# A nanobody against ZapA: design review

The site on cell division protein ZapA from Cyclobacteriaceae posed a problem of mixed chemistry. Its helices displayed glutamates and lysines side by side, with leucines and aromatic rings among them. A binder had to cover the nonpolar surface while accommodating charges of both signs, which are costly to remove from water without a partner.

The target sequence, possibly a single domain of the protein: MDVFEILAELERREEQIEIKLKKILEANLNPFPGERIQKAKLLLKLIYEFKKHIQADEFIQAGMKLRDLEIEGLMILVEKSPSLK

The starting nanobody: EVQLLESGGGEVQPGGSLRLSCAASGFTFSDSEMSWYRQAPGKQREWVSVIDAFDVTLYAESVKGRFTISRDNAKNTLYLQMSSLRAEDTAVYYCAKKKSKRVLDPNAYWGQGTLVTVKP

Folding the sequences together gives this model.
């Protein structure tokens, strides 16, 4: 995938994370899902860092953020949702 | 109509502090990603910091640890707390609201700016 395809996918995943985070916060869940909220915020921060590195032509640093996203469970280069049904 | 109005700039000694404010109107502030930029004389405008609707923040390396972005959604106001100011922080500071979340879309609403001068 080239940089533009990666950006488009990350921006799609960013929107999905934001929608889910908003729903979690509005649901007022008990017990409070602090770990899920902090994970979502971490993913958003890593995506923002990736985007800033791309804007600055810092492609090595952007690649390191993409690896950080993978470590946290957000995979782009092998993005397939297994269908079990 | 989107309106952004910066304030709080001024002259300060090296090592000093200032707090900038940006009064916002014409959009749902609490849902918006907001940024600070600055432009020194003769230089291109550069990004300083961003805060999103979930209070996720990011800073340019040159200001990390010295500047703090925050928001008050009840007052529709964005803030930049600046500490340990240096001569290279001298610039006109702008708040901005991007028209699109797409990183390659440069379109934004801008305020008029507020001047920060760090005197020798």
């Amino acid at each position: 995938m080239d940089v533009f395809e990666i950006l488009a996918e990350l921006e799609r995943r960013e929107e999905q994370i934001e929608i889910k985070l908003k729903k979690i916060l509005e649901a007022n869940l008990n017990p409070f899902p602090g770990e899920r909220i902090q994970k979502a915020k971490l993913l958003l921060k890593l995506i923002y860092e990736f985007k800033k590195h791309i804007q600055a032509d810092e492609f090595i640093q952007a690649g390191m953020k993409l690896r950080d996203l993978e470590i946290e469970g957000l995979m782009i280069l092998v993005e397939k949702s297994p269908s079990l049904k | 109509e989107v309106q952004l109005l910066e304030s709080g700039g001024g002259e300060v000694q090296p090592g000093g502090s200032l707090r900038l404010s940006c009064a916002a109107s014409g959009f749902t502030f609490s849902d918006s990603e907001m940024s600070w930029y600055r432009q020194a004389p003769g230089k291109q405008r550069e990004w300083v910091s961003v805060i999103d609707a979930f209070d996720v923040t990011l800073y340019a390396e040159s200001v990390k640890g010295r500047f703090t972005i925050s928001r008050d959604n009840a007052k529709n106001t964005l803030y930049l707390q600046m500490s340990s100011l240096r001569a290279e922080d001298t610039a006109v500071y702008y708040c901005a609201k991007k028209k699109s979340k797409r990183v390659l879309d440069p379109n934004a609403y801008w305020g008029q700016g507020t001047l920060v001068t760090v005197k020798p």

Every structure and outcome here was computed by a predictive model, and binding was never measured. Residues are numbered sequentially along each chain, without an antibody numbering scheme.

In the starting model, the nanobody's CDR2 lay against the target around Leu21, Leu25 and Tyr48, while CDR3 reached toward Phe4, Leu7 and Gln55. Binder Asp31 in CDR1 formed a salt bridge with target Lys22, and framework Trp47 rested on target Lys52. Each step made one substitution in the best design so far and was judged against it.

## 1. V103Q

V103Q in CDR3 was predicted to weaken binding greatly. Binder Val103 had sat against target Leu7, Lys51 and Gln55, with backbone hydrogen bonds to Glu11 and Gln55. The glutamine variant could not be placed with confidence, so its contacts were unknown. A longer, polar side chain may have been a poor match for the leucine and the hydrocarbon stem of the lysine. The starting design was kept.

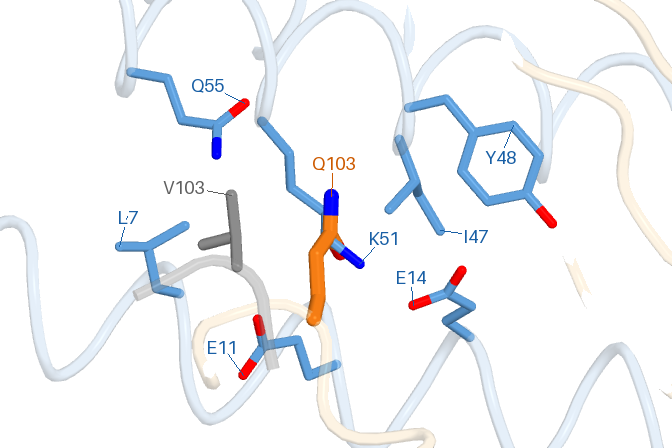
V103Q is overlaid on the earlier design's pose, with the old side chain gray, the new one orange and target residues, including Leu7, Glu11, Lys51 and Gln55, blue. In every panel, a dashed line is a polar contact in that particular model; the discussion ignores those that don't recur across predictions.

## 2. F54L

With F54L in CDR2, the modelled interaction got much weaker. The ring of binder Phe54 had lain against target Glu18, Leu21, Lys22 and Leu25, and a backbone hydrogen bond tied the residue to Lys41. No reliable pose emerged with leucine. It preserved the hydrophobic character, but probably covered too little of this patch to replace a broad, flat ring. Phe54 stayed.

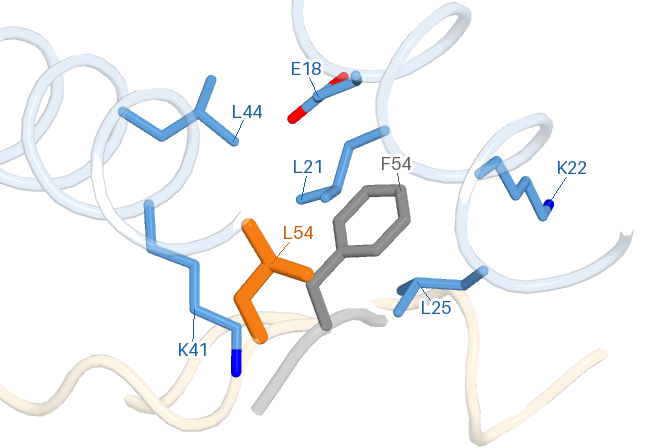
F54L is shown among target Glu18, Leu21, Lys22, Leu25, Lys41 and Leu44.

## 3. K101R

K101R in CDR3 came out ahead in the prediction. Binder Lys101 had formed a salt bridge with target Glu18 and a backbone hydrogen bond to Lys51. Arginine kept both, added a salt bridge with Glu14, and lay against Glu11 and Glu15.

These glutamates lined one side of a target helix. Arginine's guanidinium group spreads its charge and hydrogen bond donors over a wide plane, which plausibly let it engage more of the cluster than lysine's compact tip could. The Arg101 variant became the best design so far.

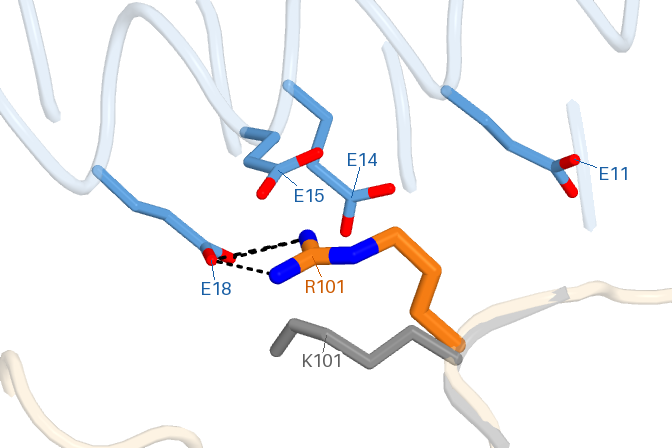
K101R is shown beside target Glu11, Glu14, Glu15 and Glu18.

## 4. R102K

Predicted affinity was much lower with R102K, at the neighbouring CDR3 position. Binder Arg102 had only grazed target Glu11, and lysine made fuller contact with the same residue. With the positive charge also preserved, the contacts did not explain the loss. Arg102 was retained.

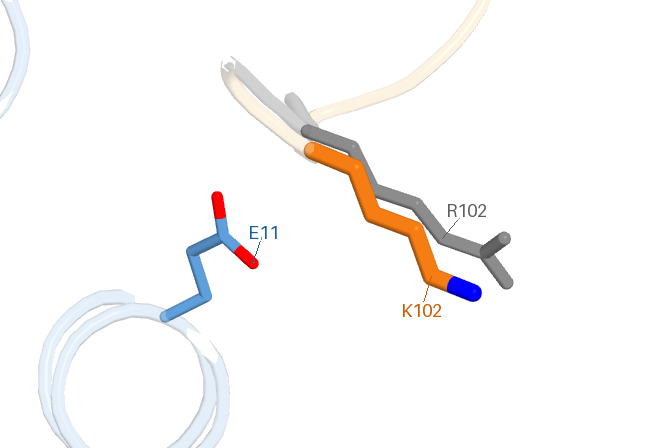
R102K is shown next to target Glu11.

## 5. L58M

L58M in CDR2 fell far behind in the prediction. Binder Leu58 had touched target Tyr48, Glu49 and Lys52, and methionine touched the same residues, so the contacts alone gave no reason. One possibility was that a longer, unbranched side chain cost more to hold in place while reaching nothing new. The substitution was dropped.

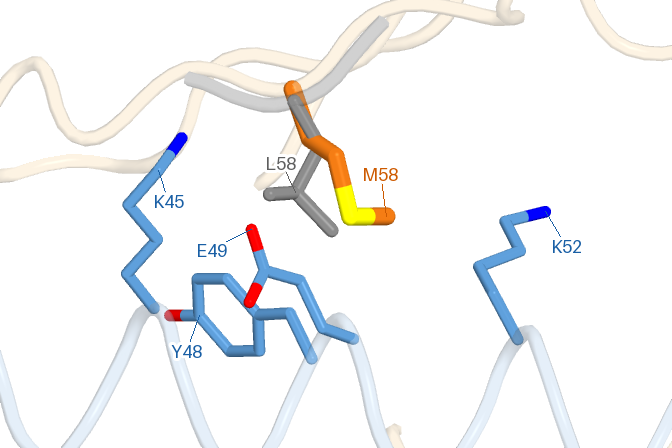
L58M is shown with target Lys45, Tyr48, Glu49 and Lys52.

## 6. V103N

V103N made the modelled interaction much weaker. Binder Val103 had contacted target Leu7, Lys51 and Gln55, with a backbone hydrogen bond to Glu11, whereas the asparagine variant had no dependable placement. Asparagine is closer to valine in size than glutamine is, which suggested that polarity or the loss of valine's branched shape mattered beyond length. Valine remained.

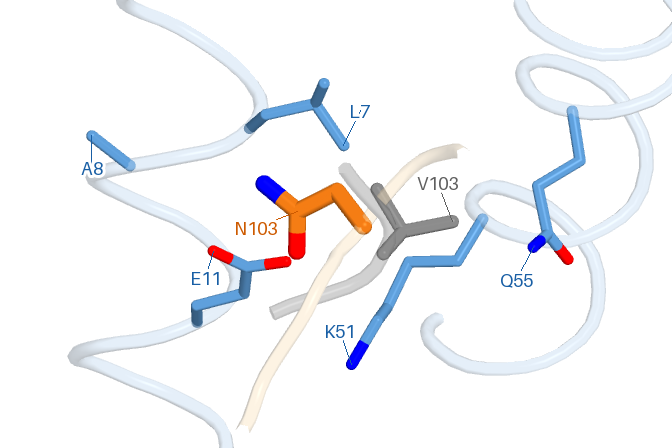
V103N is laid onto the earlier design's pose near target Leu7, Ala8, Glu11, Lys51 and Gln55.

## 7. T57L

T57L in CDR2 was predicted to weaken binding sharply. Binder Thr57 had met the target through a backbone hydrogen bond to Lys45, and the leucine variant's pose was uncertain. Leucine could in principle make the same bond, so that contact did not account for the result. Threonine's hydroxyl or its branching near the backbone may have helped to shape this stretch of CDR2. Thr57 was kept.

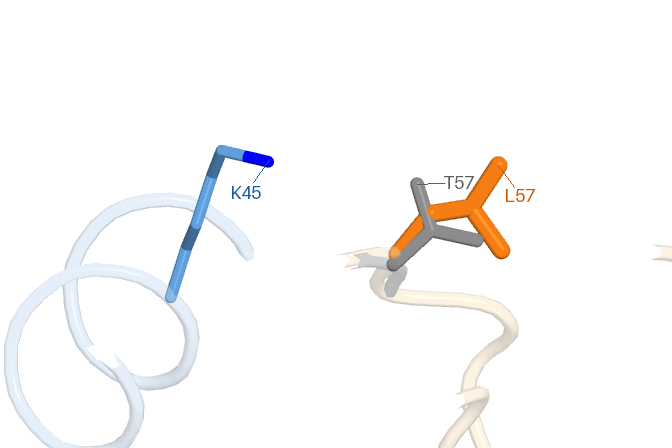
T57L is superimposed on the earlier design's pose beside target Lys45.

## 8. F54I

F54I lowered predicted affinity by a wide margin. In the best design so far, binder Phe54 touched target Leu44 as well as Glu18, Leu21, Lys22 and Leu25, and kept its backbone hydrogen bond to Lys41. Isoleucine gave no trustworthy arrangement of the complex. As with leucine, a smaller aliphatic group seemed unable to stand in for a ring spanning neighbouring helices. The variant was set aside.

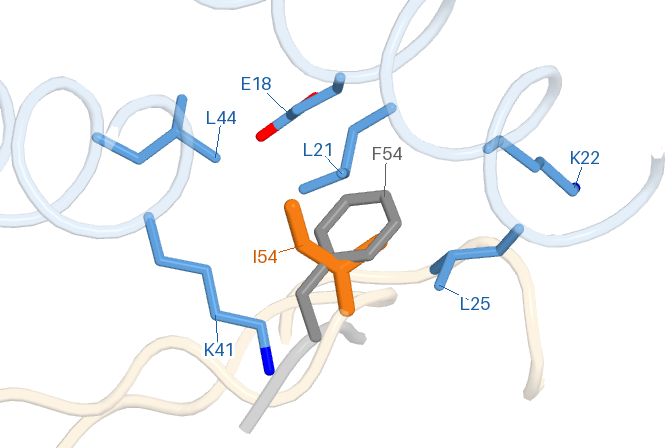
F54I is shown against target Glu18, Leu21, Lys22, Leu25, Lys41 and Leu44.

## 9. L104M

L104M in CDR3 came out behind in the prediction, though less severely than the earlier losses. Binder Leu104 had rested on target Phe4 and Leu7, and methionine kept both partners. The contacts left the difference unexplained, although leucine's branched end may have fitted this hydrophobic spot more snugly. Leu104 stayed.

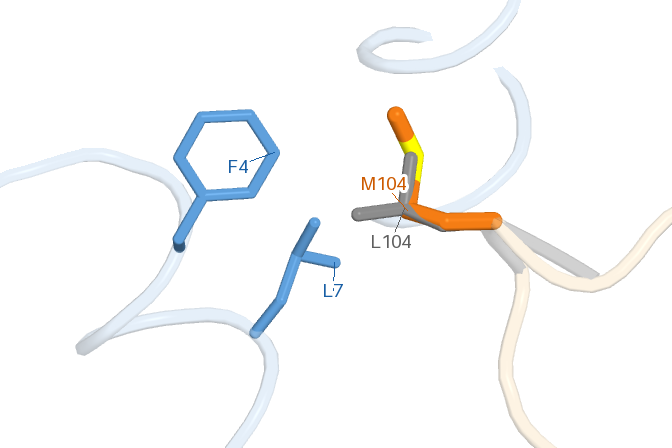
L104M is shown with target Phe4 and Leu7.

## 10. F54W

The modelled interaction got far weaker with F54W. Binder Phe54 had occupied the patch formed by target Leu21, Leu25 and Leu44 and bordered by Glu18 and Lys22. With tryptophan, the model did not settle on a credible binding mode. Aromatic character alone therefore seemed insufficient: the indole was perhaps too bulky for a space that leucine and isoleucine had filled poorly. Phenylalanine was retained.

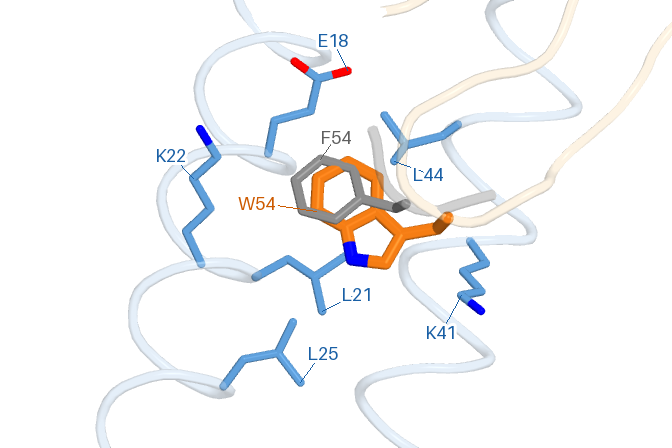
F54W is shown amid target Glu18, Leu21, Lys22, Leu25, Lys41 and Leu44.

## 11. V103Y

V103Y was predicted to weaken binding substantially. Like valine, binder Tyr103 contacted target Leu7, Lys51 and Gln55 and made the backbone hydrogen bond to Glu11, and it also reached Ile54. Elsewhere, however, binder Arg101 lost its backbone hydrogen bond to target Lys51, and binder Leu104 lost contact with target Leu7.

The large ring appeared to gain its new contact by displacing its neighbours in CDR3, a cost visible only when the whole loop was examined. The best design so far was unchanged.

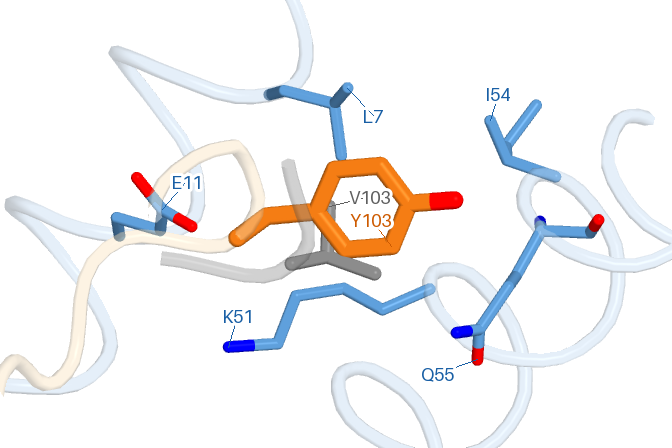
V103Y is shown among target Leu7, Glu11, Lys51, Ile54 and Gln55.

## 12. V103H

V103H finished far behind in the prediction. Where binder Val103 had nestled among target Leu7, Lys51 and Gln55, the histidine variant was placed too uncertainly for contacts to be assigned. Imidazole is both larger and more polar than valine's side chain, so it probably combined the drawbacks of the earlier replacements. It was not carried forward.

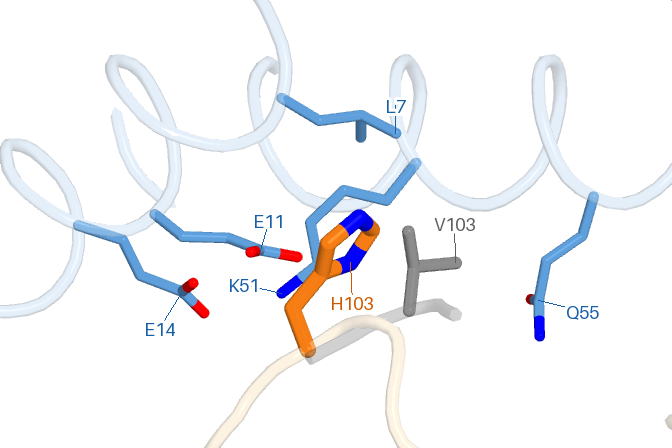
V103H is overlaid on the earlier design's pose with target Leu7, Glu11, Glu14, Lys51 and Gln55.

## 13. L58V

Predicted affinity was higher with L58V. Binder Val58 kept leucine's contacts with target Tyr48 and Glu49 but no longer reached Lys52, while nearby binder Val56 gained a contact with target Leu44.

A shorter side chain may have let CDR2 settle more comfortably against the helix, a reading that also fitted the poor result for the longer methionine. Val58 joined Arg101 in the best design so far.

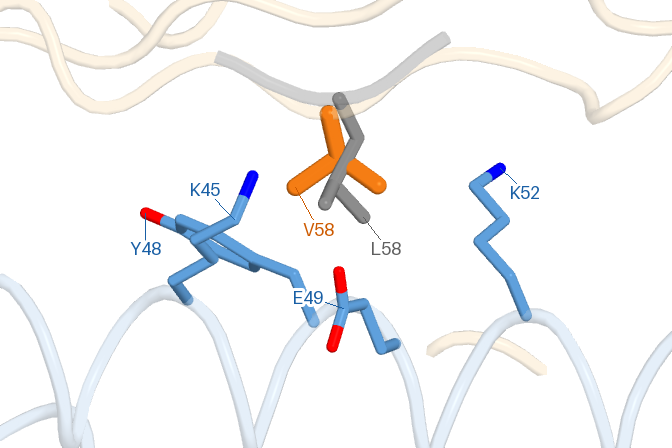
L58V is shown beside target Lys45, Tyr48, Glu49 and Lys52.

## 14. E33K

E33K, a charge reversal in CDR1, was predicted to strengthen binding. Binder Glu33 had only brushed target Tyr48, and in the starting model it had sat near the like charge of target Glu14. Lysine formed salt bridges with Glu14 and Glu18 and lay against Tyr48. Turning a likely repulsion into an attraction was the simplest explanation.

The surroundings shifted too. Binder Asp52 was no longer close to the like charge of target Glu18, and binder Arg101 added packing against target Glu14. Target Leu44 regained contact with binder Phe54 and lost it with binder Val56. Lys33 was carried forward.

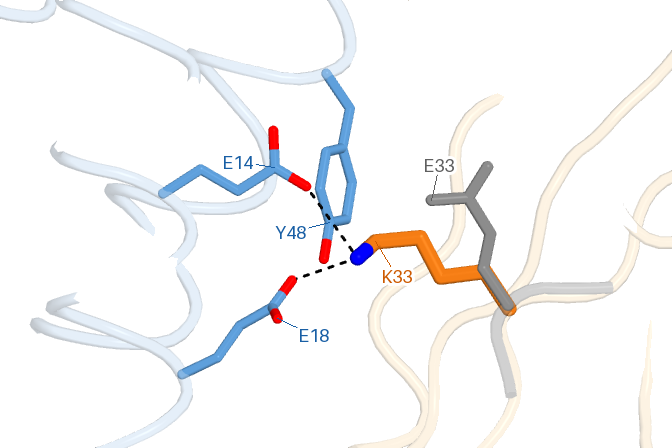
E33K is shown with target Glu14, Glu18 and Tyr48.

## 15. F54M

F54M left the modelled interaction much weaker. Binder Phe54 had covered target Glu18, Leu21, Lys22, Leu25 and Leu44, with its backbone hydrogen bond to Lys41 intact. The methionine variant could not be positioned reliably. Even an adaptable hydrophobic chain thus failed to replace the ring, supporting the inference that both size and shape mattered. Phe54 remained.

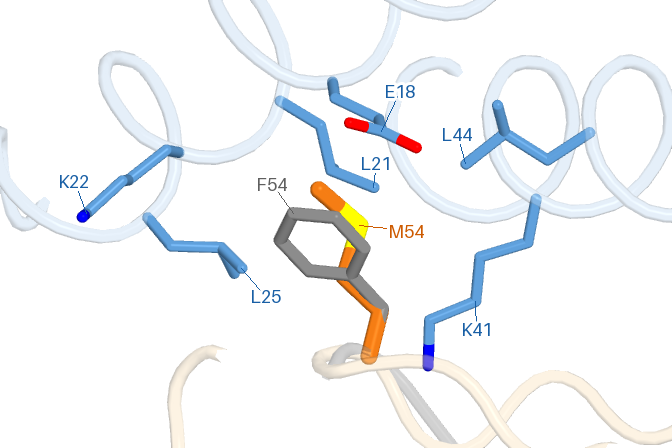
F54M is laid onto the earlier design's pose among target Glu18, Leu21, Lys22, Leu25, Lys41 and Leu44.

## 16. V103D

With V103D, predicted affinity dropped steeply. Binder Val103 had fitted against target Leu7, Lys51 and Gln55, with backbone hydrogen bonds to Glu11 and Gln55, and aspartate yielded no convincing pose. Although Lys51 offered an opposite charge, a carboxylate here would probably have been partly buried beside Leu7 and repelled by Glu11. Valine was kept.

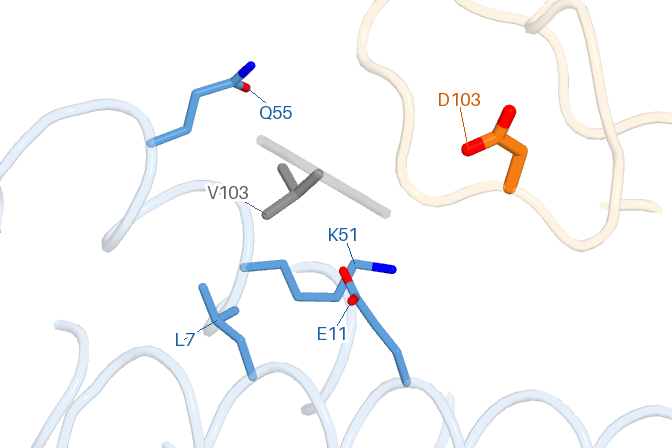
V103D is superimposed on the earlier design's pose near target Leu7, Glu11, Lys51 and Gln55.

## The resulting design

The best design overall came from step 14 and carried E33K, L58V and K101R. It came out far ahead of the starting nanobody in the prediction, and its interface was modelled with confidence.

Its sequence: EVQLLESGGGEVQPGGSLRLSCAASGFTFSDSKMSWYRQAPGKQREWVSVIDAFDVTVYAESVKGRFTISRDNAKNTLYLQMSSLRAEDTAVYYCAKKKSRRVLDPNAYWGQGTLVTVKP

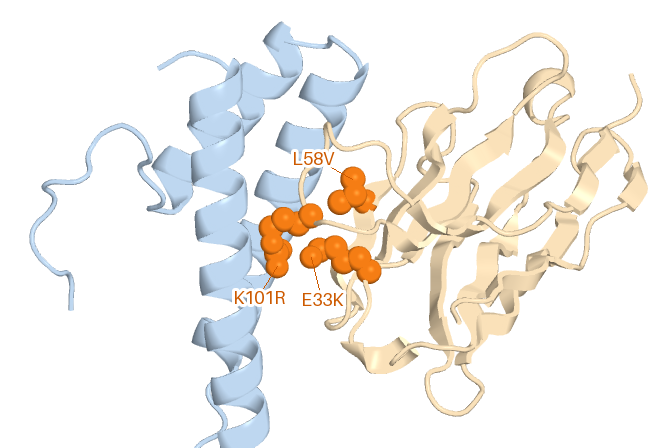
The whole final complex is shown with the target pale blue, the binder pale orange and the side chains that differ from the start as orange spheres.

## What this target wants from a binder

The predictions favored positive charge facing the target's acidic strip of Glu11, Glu14, Glu15 and Glu18. Arginine at binder position 101 and lysine at 33 each paired with Glu14 and Glu18. Arginine was also preferred to lysine at 102, for reasons the contacts did not reveal.

At the nonpolar contacts, they favored particular shapes: phenylalanine at binder position 54 against target Leu21, Leu25 and Leu44, valine at 103 beside target Leu7, and leucine at 104 on target Phe4 and Leu7. Along the target helix bearing Lys45 and Tyr48, the small, beta-branched binder residues Thr57 and Val58 fared best. Binder Asp31, Trp47, Asp52 and Val56 also made contacts, but were never varied.

The predictions argued against an acid at binder position 33, aliphatic or oversized replacements at 54, and polar, charged or bulky groups at 103. They also disfavored leucine at 57 and methionine at 58 or 104. Staying within a chemical class was no guarantee on this surface, where even conservative substitutions could cost much of the predicted affinity.